Target, serine/arginine-rich splicing factor 6-like isoform X1 from Branchiostoma floridae (possibly a single domain): MCGILLFLRKRYGPPARTNYRLIVEKLSSRCSWQDLKDYVRQAGEVTFADVHKQNRNEGIVDFATYRDMENARRKLDGTEIYGRKIKLVKS

Starting nanobody: QVQLQESGGGLVQAGGSLRLSCAASGRTSSIDFMGWFRQAPGKEREFVATINLFRGSTYYTDSVKGRFTISRDNAKNTVYLQMNSLKPDDTAVYYCAAIVLGGRSYYYYQGSIYWGQGTQVTVSS

Computed backbone of the complex, before any changes:
Amino acid sequence: MCGILLFLRKRYGPPARTNYRLIVEKLSSRCSWQDLKDYVRQAGEVTFADVHKQNRNEGIVDFATYRDMENARRKLDGTEIYGRKIKLVKS
Amino acid sequence: QVQLQESGGGLVQAGGSLRLSCAASGRTSSIDFMGWFRQAPGKEREFVATINLFRGSTYYTDSVKGRFTISRDNAKNTVYLQMNSLKPDDTAVYYCAAIVLGGRSYYYYQGSIYWGQGTQVTVSS
């Protein structure tokens, strides 16, 4: 099992982490990391997402490319998830 | 949170063709990759093909290149494996897999991989 995942990562994924990160602020506490990933995927290829680590109203999203990150920032900053406007900040 | 249902397996003569389908349900918008693995009796499960659901890029194991094609229909949350020029060595149970990235358990190797129950492909000589 672990060898299969490593193989797929090497062949199909960007590096597990990238420098193309947005911090998502004002995130609803009801927003799961899956919700955030699904929402942001409309603007770019997401390689990682997580929410509510040390701050319940923040999340992070990593993108495959710089263009994906910038497209997401331009199109999604100030839009709503669960009725709350989010703010997208470059890391 | 993802369920996978394979179909399309069966008995076929060597040189023949089959098309496998894998329908995903549940939290399908979170899936990053889908693919096919196979397992013959007494052997380890081996990788066959995969597709990146965002980019559409594909990858195949060497023994199936030029004969098998993976494709997708995102509207139906379904991937297909078109298998042409089948050989007896292709006989196996074929499993669909879905890979979801992210969250606290969330590196590739600690992310979720979901498996279907498998569909039998038998290639007679």

The modelled site includes a largely hydrophobic target helix running from Ile4 to Tyr12, a second helix carrying Trp33, Lys37 and Asp38, and the stretch from Gly44 to Ala49. All three CDR loops of the nanobody meet it, as does part of the framework. Numbering is sequential along each chain, with no antibody scheme, and every mutation is in the binder. All structures and binding outcomes here come from computation, not measurement.

Trial 1 changes glycine 102 to leucine and isoleucine 113 to valine, both in CDR3. Gly102 grazes target Trp33, Phe48 and Ala49, while Ile113 rests on target Leu5. The modelled interface deteriorates, and no reliable pose emerges. Crowding at 102 or a shorter reach at 113 could be responsible.

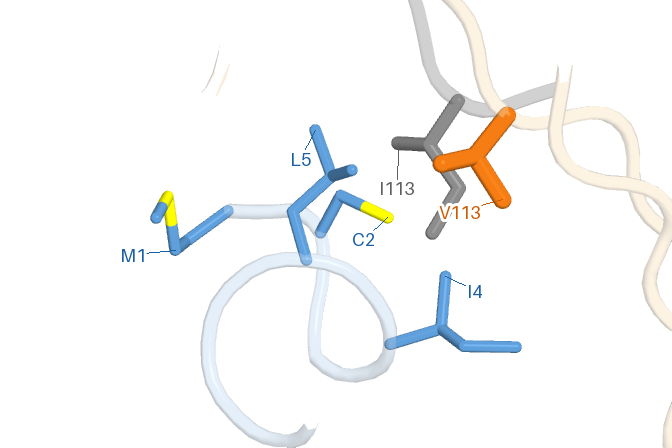
Isoleucine 113 to valine near target Ile4 and Leu5, with the old side chain gray, the new one orange and the target blue. Only one of the repeated predictions is pictured each time, with dashes for its possible hydrogen bonds; the text counts only contacts that most of the models share.

Trial 2 takes arginine 104 to tyrosine. This CDR3 arginine only brushes target Asp50 and Lys53. Predicted affinity is essentially unchanged. The new ring lies against Lys53, but the contact appears too peripheral to matter.

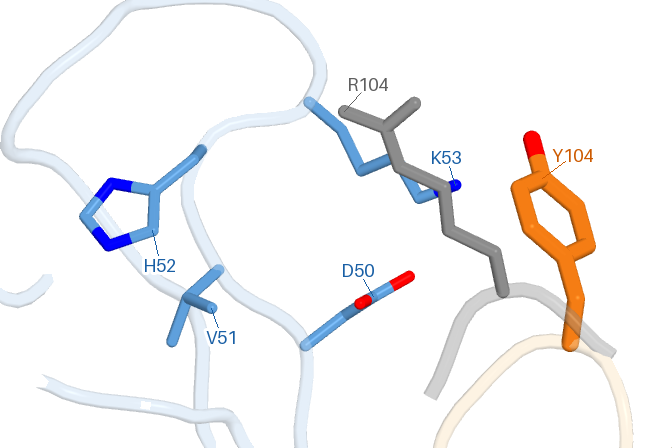
Arginine 104 to tyrosine beside target Asp50 to Lys53.

Trial 3 pairs asparagine 52 to aspartate with phenylalanine 54 to arginine in CDR2. Asn52 hydrogen-bonds to target Glu45, and Phe54 covers Gly44 and Glu45. The result is a large predicted loss, with the binder's placement uncertain. Aspartate would face a like charge and arginine would give up the flat ring, though the two effects cannot be separated here.

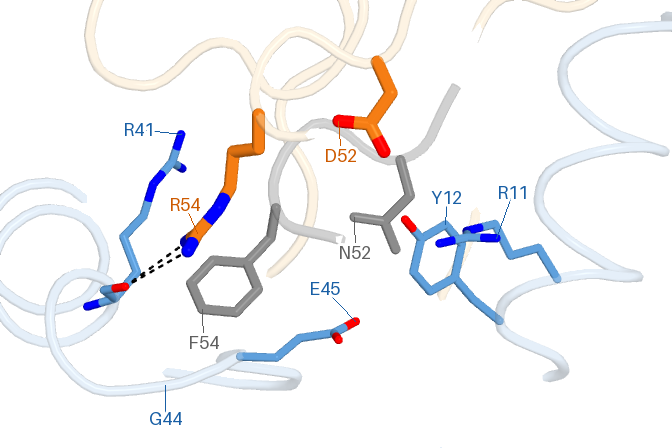
Asparagine 52 to aspartate and phenylalanine 54 to arginine around target Gly44 and Glu45.

Trial 4 changes aspartate 32 to glutamine in CDR1, where the aspartate forms a salt bridge with target Lys37. Predicted affinity is far lower, and the model finds no convincing pose. Glutamine can hydrogen-bond but is neutral and longer, which suggests that the lysine needs a well-placed negative charge.

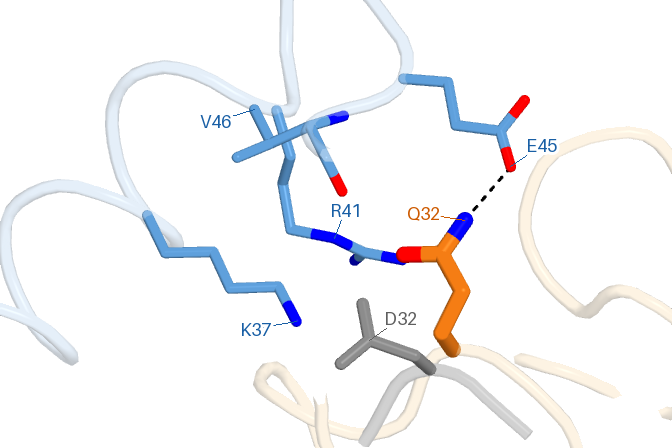
Aspartate 32 to glutamine near target Lys37, Arg41 and Glu45.

Trial 5 is tyrosine 109 to tryptophan. The CDR3 tyrosine leans on target Leu5, Leu6 and Arg9. The modelled interface is about as good as before. Tryptophan keeps no consistent contact, so the original packing probably contributes little.

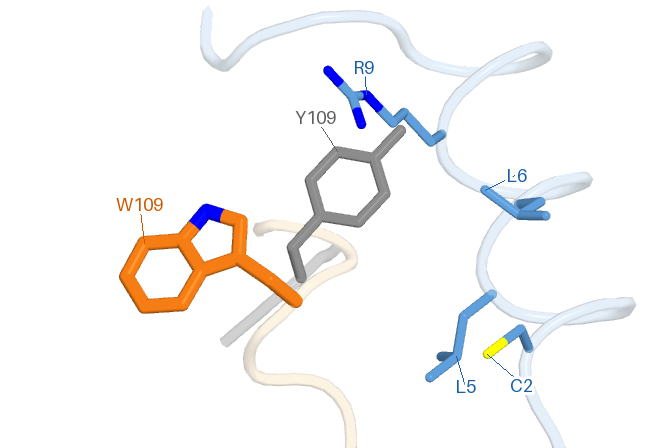
Tyrosine 109 to tryptophan by target Leu5, Leu6 and Arg9.

Trial 6 changes only glycine 102 to tyrosine, at the spot just touching target Trp33, Phe48 and Ala49. Predicted affinity is lower, and the pose is unresolved. As may be true of leucine in trial 1, the side chain could lack room. It could also bend a loop whose next residue, Gly103, hydrogen-bonds backbone to backbone with target Ala49.

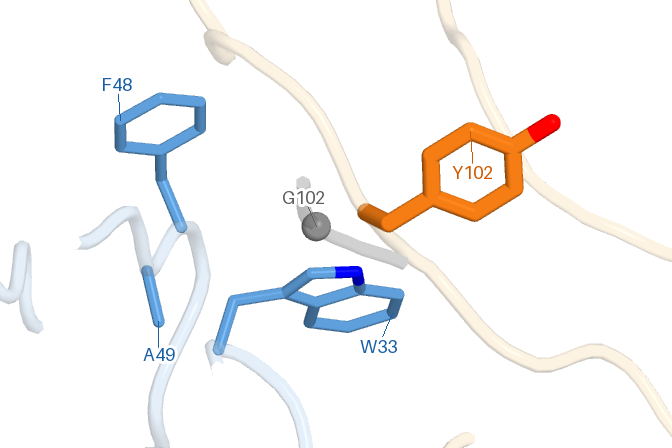
Glycine 102 to tyrosine among target Trp33, Phe48 and Ala49.

Trial 7, tyrosine 108 to phenylalanine, removes the hydroxyl from a CDR3 ring that touches target Gly13. There is no clear predicted gain or loss. Phenylalanine makes no lasting contact, so both the hydroxyl and the touch on Gly13 seem dispensable.

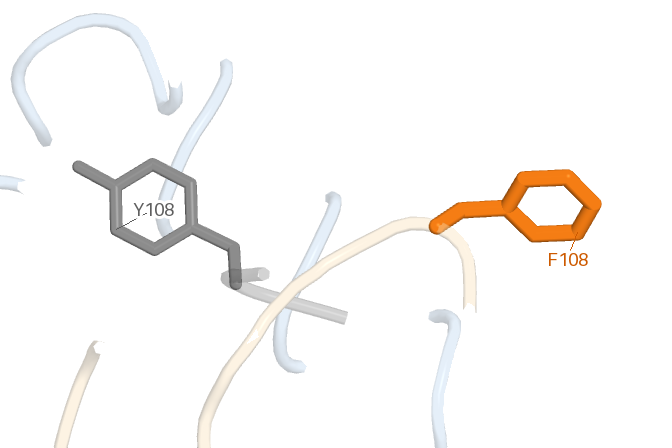
Tyrosine 108 to phenylalanine, with the old binder overlaid on the new pose and no target residue near enough to draw.

Trial 8 combines asparagine 52 to threonine with tyrosine 107 to valine. Asn52 is hydrogen-bonded to target Glu45, whereas Tyr107 in CDR3 has no regular partner on the target. The modelled interface deteriorates and the docking is uncertain. Threonine may be too short to reach Glu45, but an effect of valine on the shape of CDR3 is also possible.

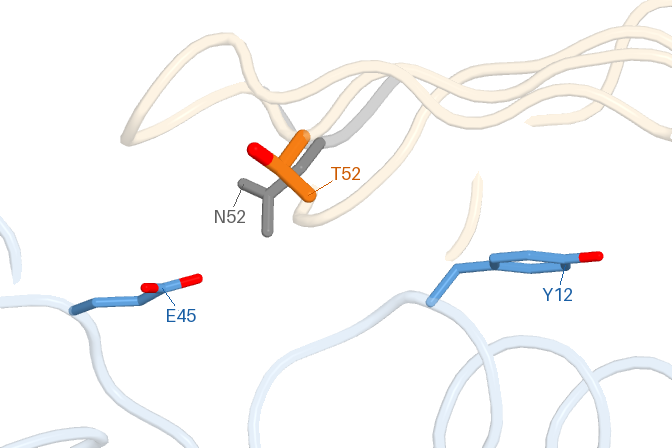
Asparagine 52 to threonine near target Tyr12 and Glu45.

Trial 9 changes serine 30 to leucine in CDR1. The serine's side chain hydrogen-bonds to target Asp38, and its backbone to Lys37 and Asp38. Predicted affinity is higher, and this becomes the best design so far. Leu30 lies across Gln34, Lys37 and Asp38 and keeps the backbone bond to Lys37. Its bonds to Asp38 disappear, as does the one between binder Ile31 and target Arg41. Covering the nonpolar stems of these polar side chains is apparently worth more than the lost bonds.

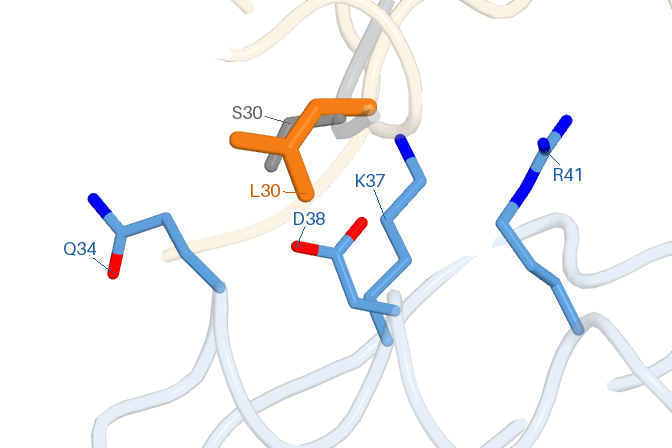
Serine 30 to leucine against target Gln34, Lys37, Asp38 and Arg41.

Trial 10 takes the new leucine 30 to aspartate, at that same patch of target Gln34, Lys37 and Asp38. A large predicted loss follows, without a dependable pose. Aspartate offers little nonpolar surface, and repulsion from Asp38 may outweigh any attraction to Lys37, which binder Asp32 already engages. Leu30 stays.

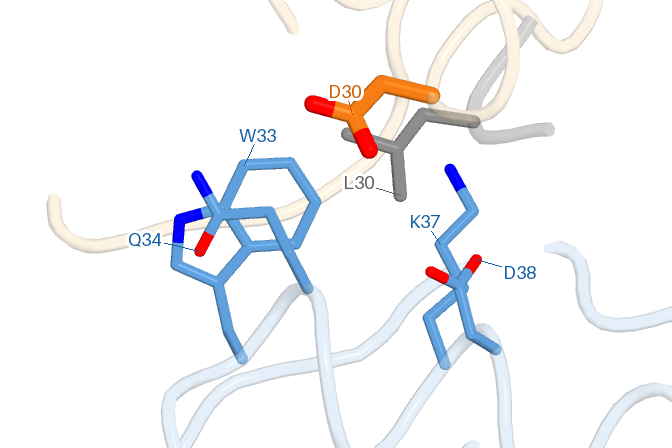
Leucine 30 to aspartate beside target Gln34, Lys37 and Asp38.

Trial 11 makes two mutations, asparagine 52 to alanine and glycine 102 to asparagine. The first residue bonds to target Glu45, and the second skims Trp33, Phe48 and Ala49. The modelled interface deteriorates sharply, leaving no trustworthy pose. Alanine cannot make the side-chain hydrogen bond, and position 102 again acquires a side chain, so either or both may be at fault.

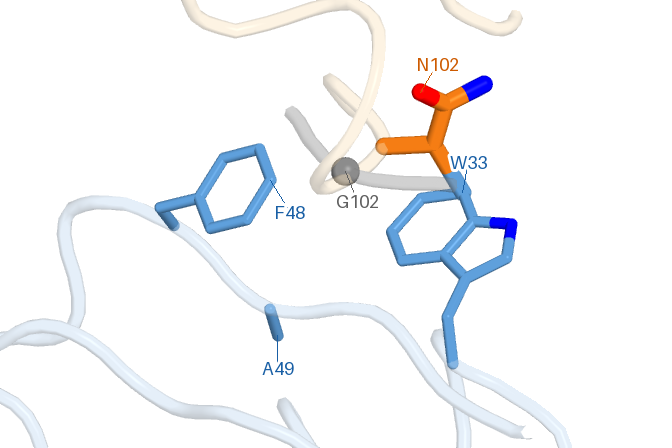
Glycine 102 to asparagine near target Trp33, Phe48 and Ala49.

Trial 12 changes leucine 101 to asparagine in CDR3, where the leucine's backbone hydrogen-bonds to target Lys37. Predicted affinity holds about level. Asn101 keeps that bond and adds nothing, as might be expected of a contact made through the main chain. The mutation is not carried forward.

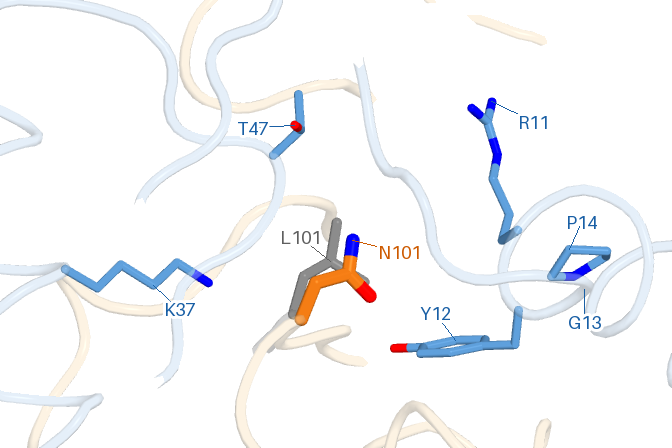
Leucine 101 to asparagine, with target Tyr12, Gly13, Pro14, Lys37 and Thr47.

Trial 13 is valine 100 to proline. The CDR3 valine sits against target Trp33. Predicted affinity is much lower, and the binder cannot be placed with confidence. Proline is also nonpolar, but it restricts the backbone and lacks an amide hydrogen, so it may distort the loop that bonds to target Lys37 and Ala49.

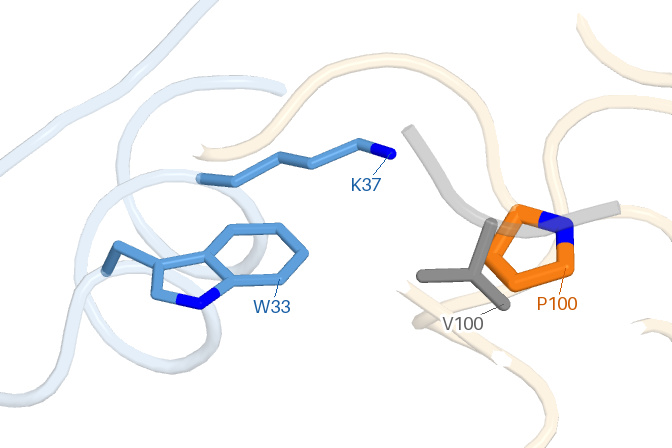
Valine 100 to proline next to target Trp33 and Lys37.

Trial 14 changes arginine 104 to threonine. The arginine now makes glancing contact with target Asp50 through Lys53. The modelled interface neither improves nor deteriorates appreciably. Threonine just reaches Asp50 and Lys53. Together with trial 2, this suggests that size and charge matter little here.

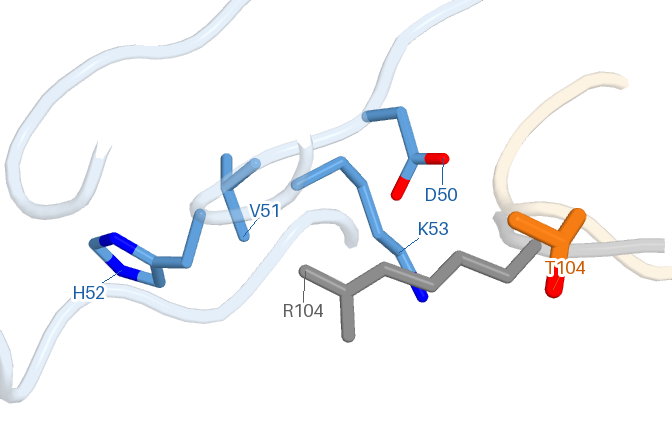
Arginine 104 to threonine along target Asp50 to Lys53.

Trial 15 joins tyrosine 59 to glutamate in CDR2 with tyrosine 108 to histidine in CDR3. Tyr59 nestles against target Phe7, Arg11 and Tyr12, while Tyr108 now only grazes Phe48. The modelled interface improves, and both mutations enter the best design so far.

Glu59 lies along Arg11 and forms a salt bridge with it, whereas His108 has no stable contact. Binder Thr50 gains a hydrogen bond to target Tyr12, Ile99 meets the same ring, and Phe37 reaches target Phe7, although Leu30 slips off Asp38. The new charge pair is a plausible cause, but neither mutation is tested alone.

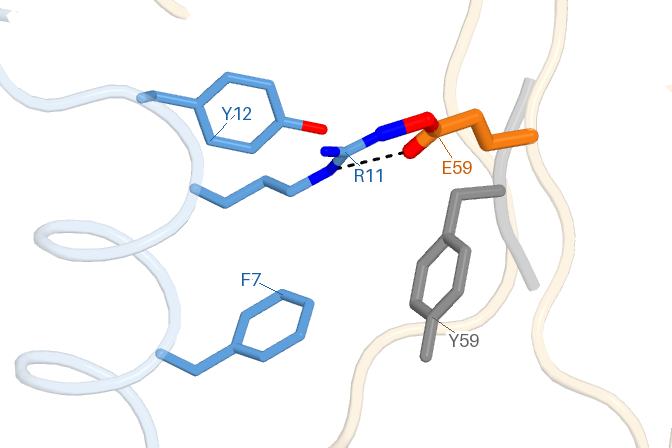
Tyrosine 59 to glutamate facing target Phe7, Arg11 and Tyr12.

Trial 16 changes phenylalanine 54 to alanine, shortening the side chain that covers target Gly44 and Glu45. The predicted loss is large, and no settled pose results. Glycine leaves the target backbone exposed to a flat ring, a fit that alanine, and perhaps the arginine of trial 3, cannot reproduce.

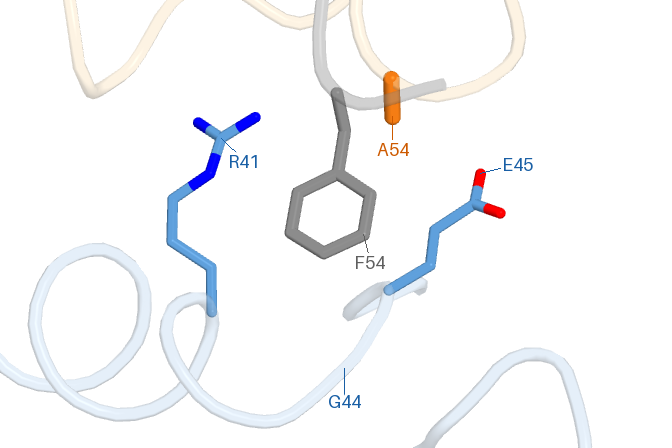
Phenylalanine 54 to alanine by target Arg41, Gly44 and Glu45.

Trial 17 returns to leucine 101 to asparagine, now with Glu59 and His108 present. The leucine bonds to target Lys37 through its backbone and also touches Thr47. This time there is a predicted gain, and the mutation is kept.

Asn101 retains the Lys37 bond, adds a hydrogen bond to the backbone of target Tyr12, and fits against Gly13 and Pro14. Binder Glu59 also bonds to Tyr12, and Trp115 meets target Leu8, while binder Phe37 leaves target Phe7. The contrast with trial 12 suggests that the intervening mutations shift the interface enough to give the amide a partner.

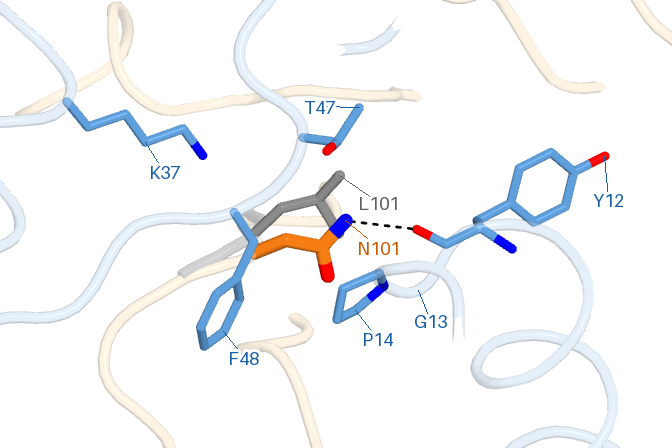
Leucine 101 to asparagine among target Tyr12, Gly13, Pro14, Lys37 and Thr47.

The best design overall carries Leu30, Glu59, Asn101 and His108. Its interface is modelled with confidence, and its predicted affinity is far higher than at the start.

Final nanobody: QVQLQESGGGLVQAGGSLRLSCAASGRTSLIDFMGWFRQAPGKEREFVATINLFRGSTEYTDSVKGRFTISRDNAKNTVYLQMNSLKPDDTAVYYCAAIVNGGRSYYHYQGSIYWGQGTQVTVSS

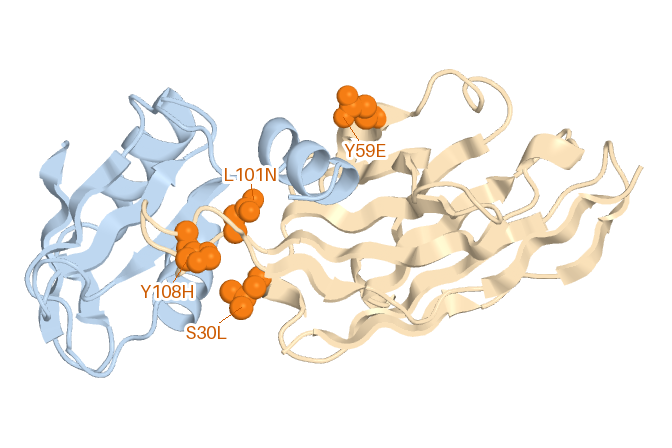
The final complex, with the target pale blue, the binder pale orange and the mutated side chains as orange spheres.

Against this target, the predictions favor a binder that holds the Lys37 helix with aspartate at 32 and a nonpolar leucine at 30, and covers target Gly44 and Glu45 with phenylalanine at 54. They favor keeping valine at 100 against target Trp33 and glycine at 102. Around target Arg11 and Tyr12, they favor glutamate at 59 with asparagine at 101, although the glutamate is tested only alongside His108 and the asparagine helps only after those two arrive. Binder Asn52 is worth retaining for its bond to Glu45, with the caveat that it is never mutated alone.

Binder Arg27 and Arg55 form salt bridges with acidic target residues, and framework Phe37, Phe47 and Trp115 cover target Ile4, Phe7 and Leu8, but none of these is tested. Binder positions 104, 108 and 109 tolerate the substitutions tried. The predictions argue against a negative charge at 30, losing the charge at 32, removing the ring at 54, proline at 100 and added bulk at 102.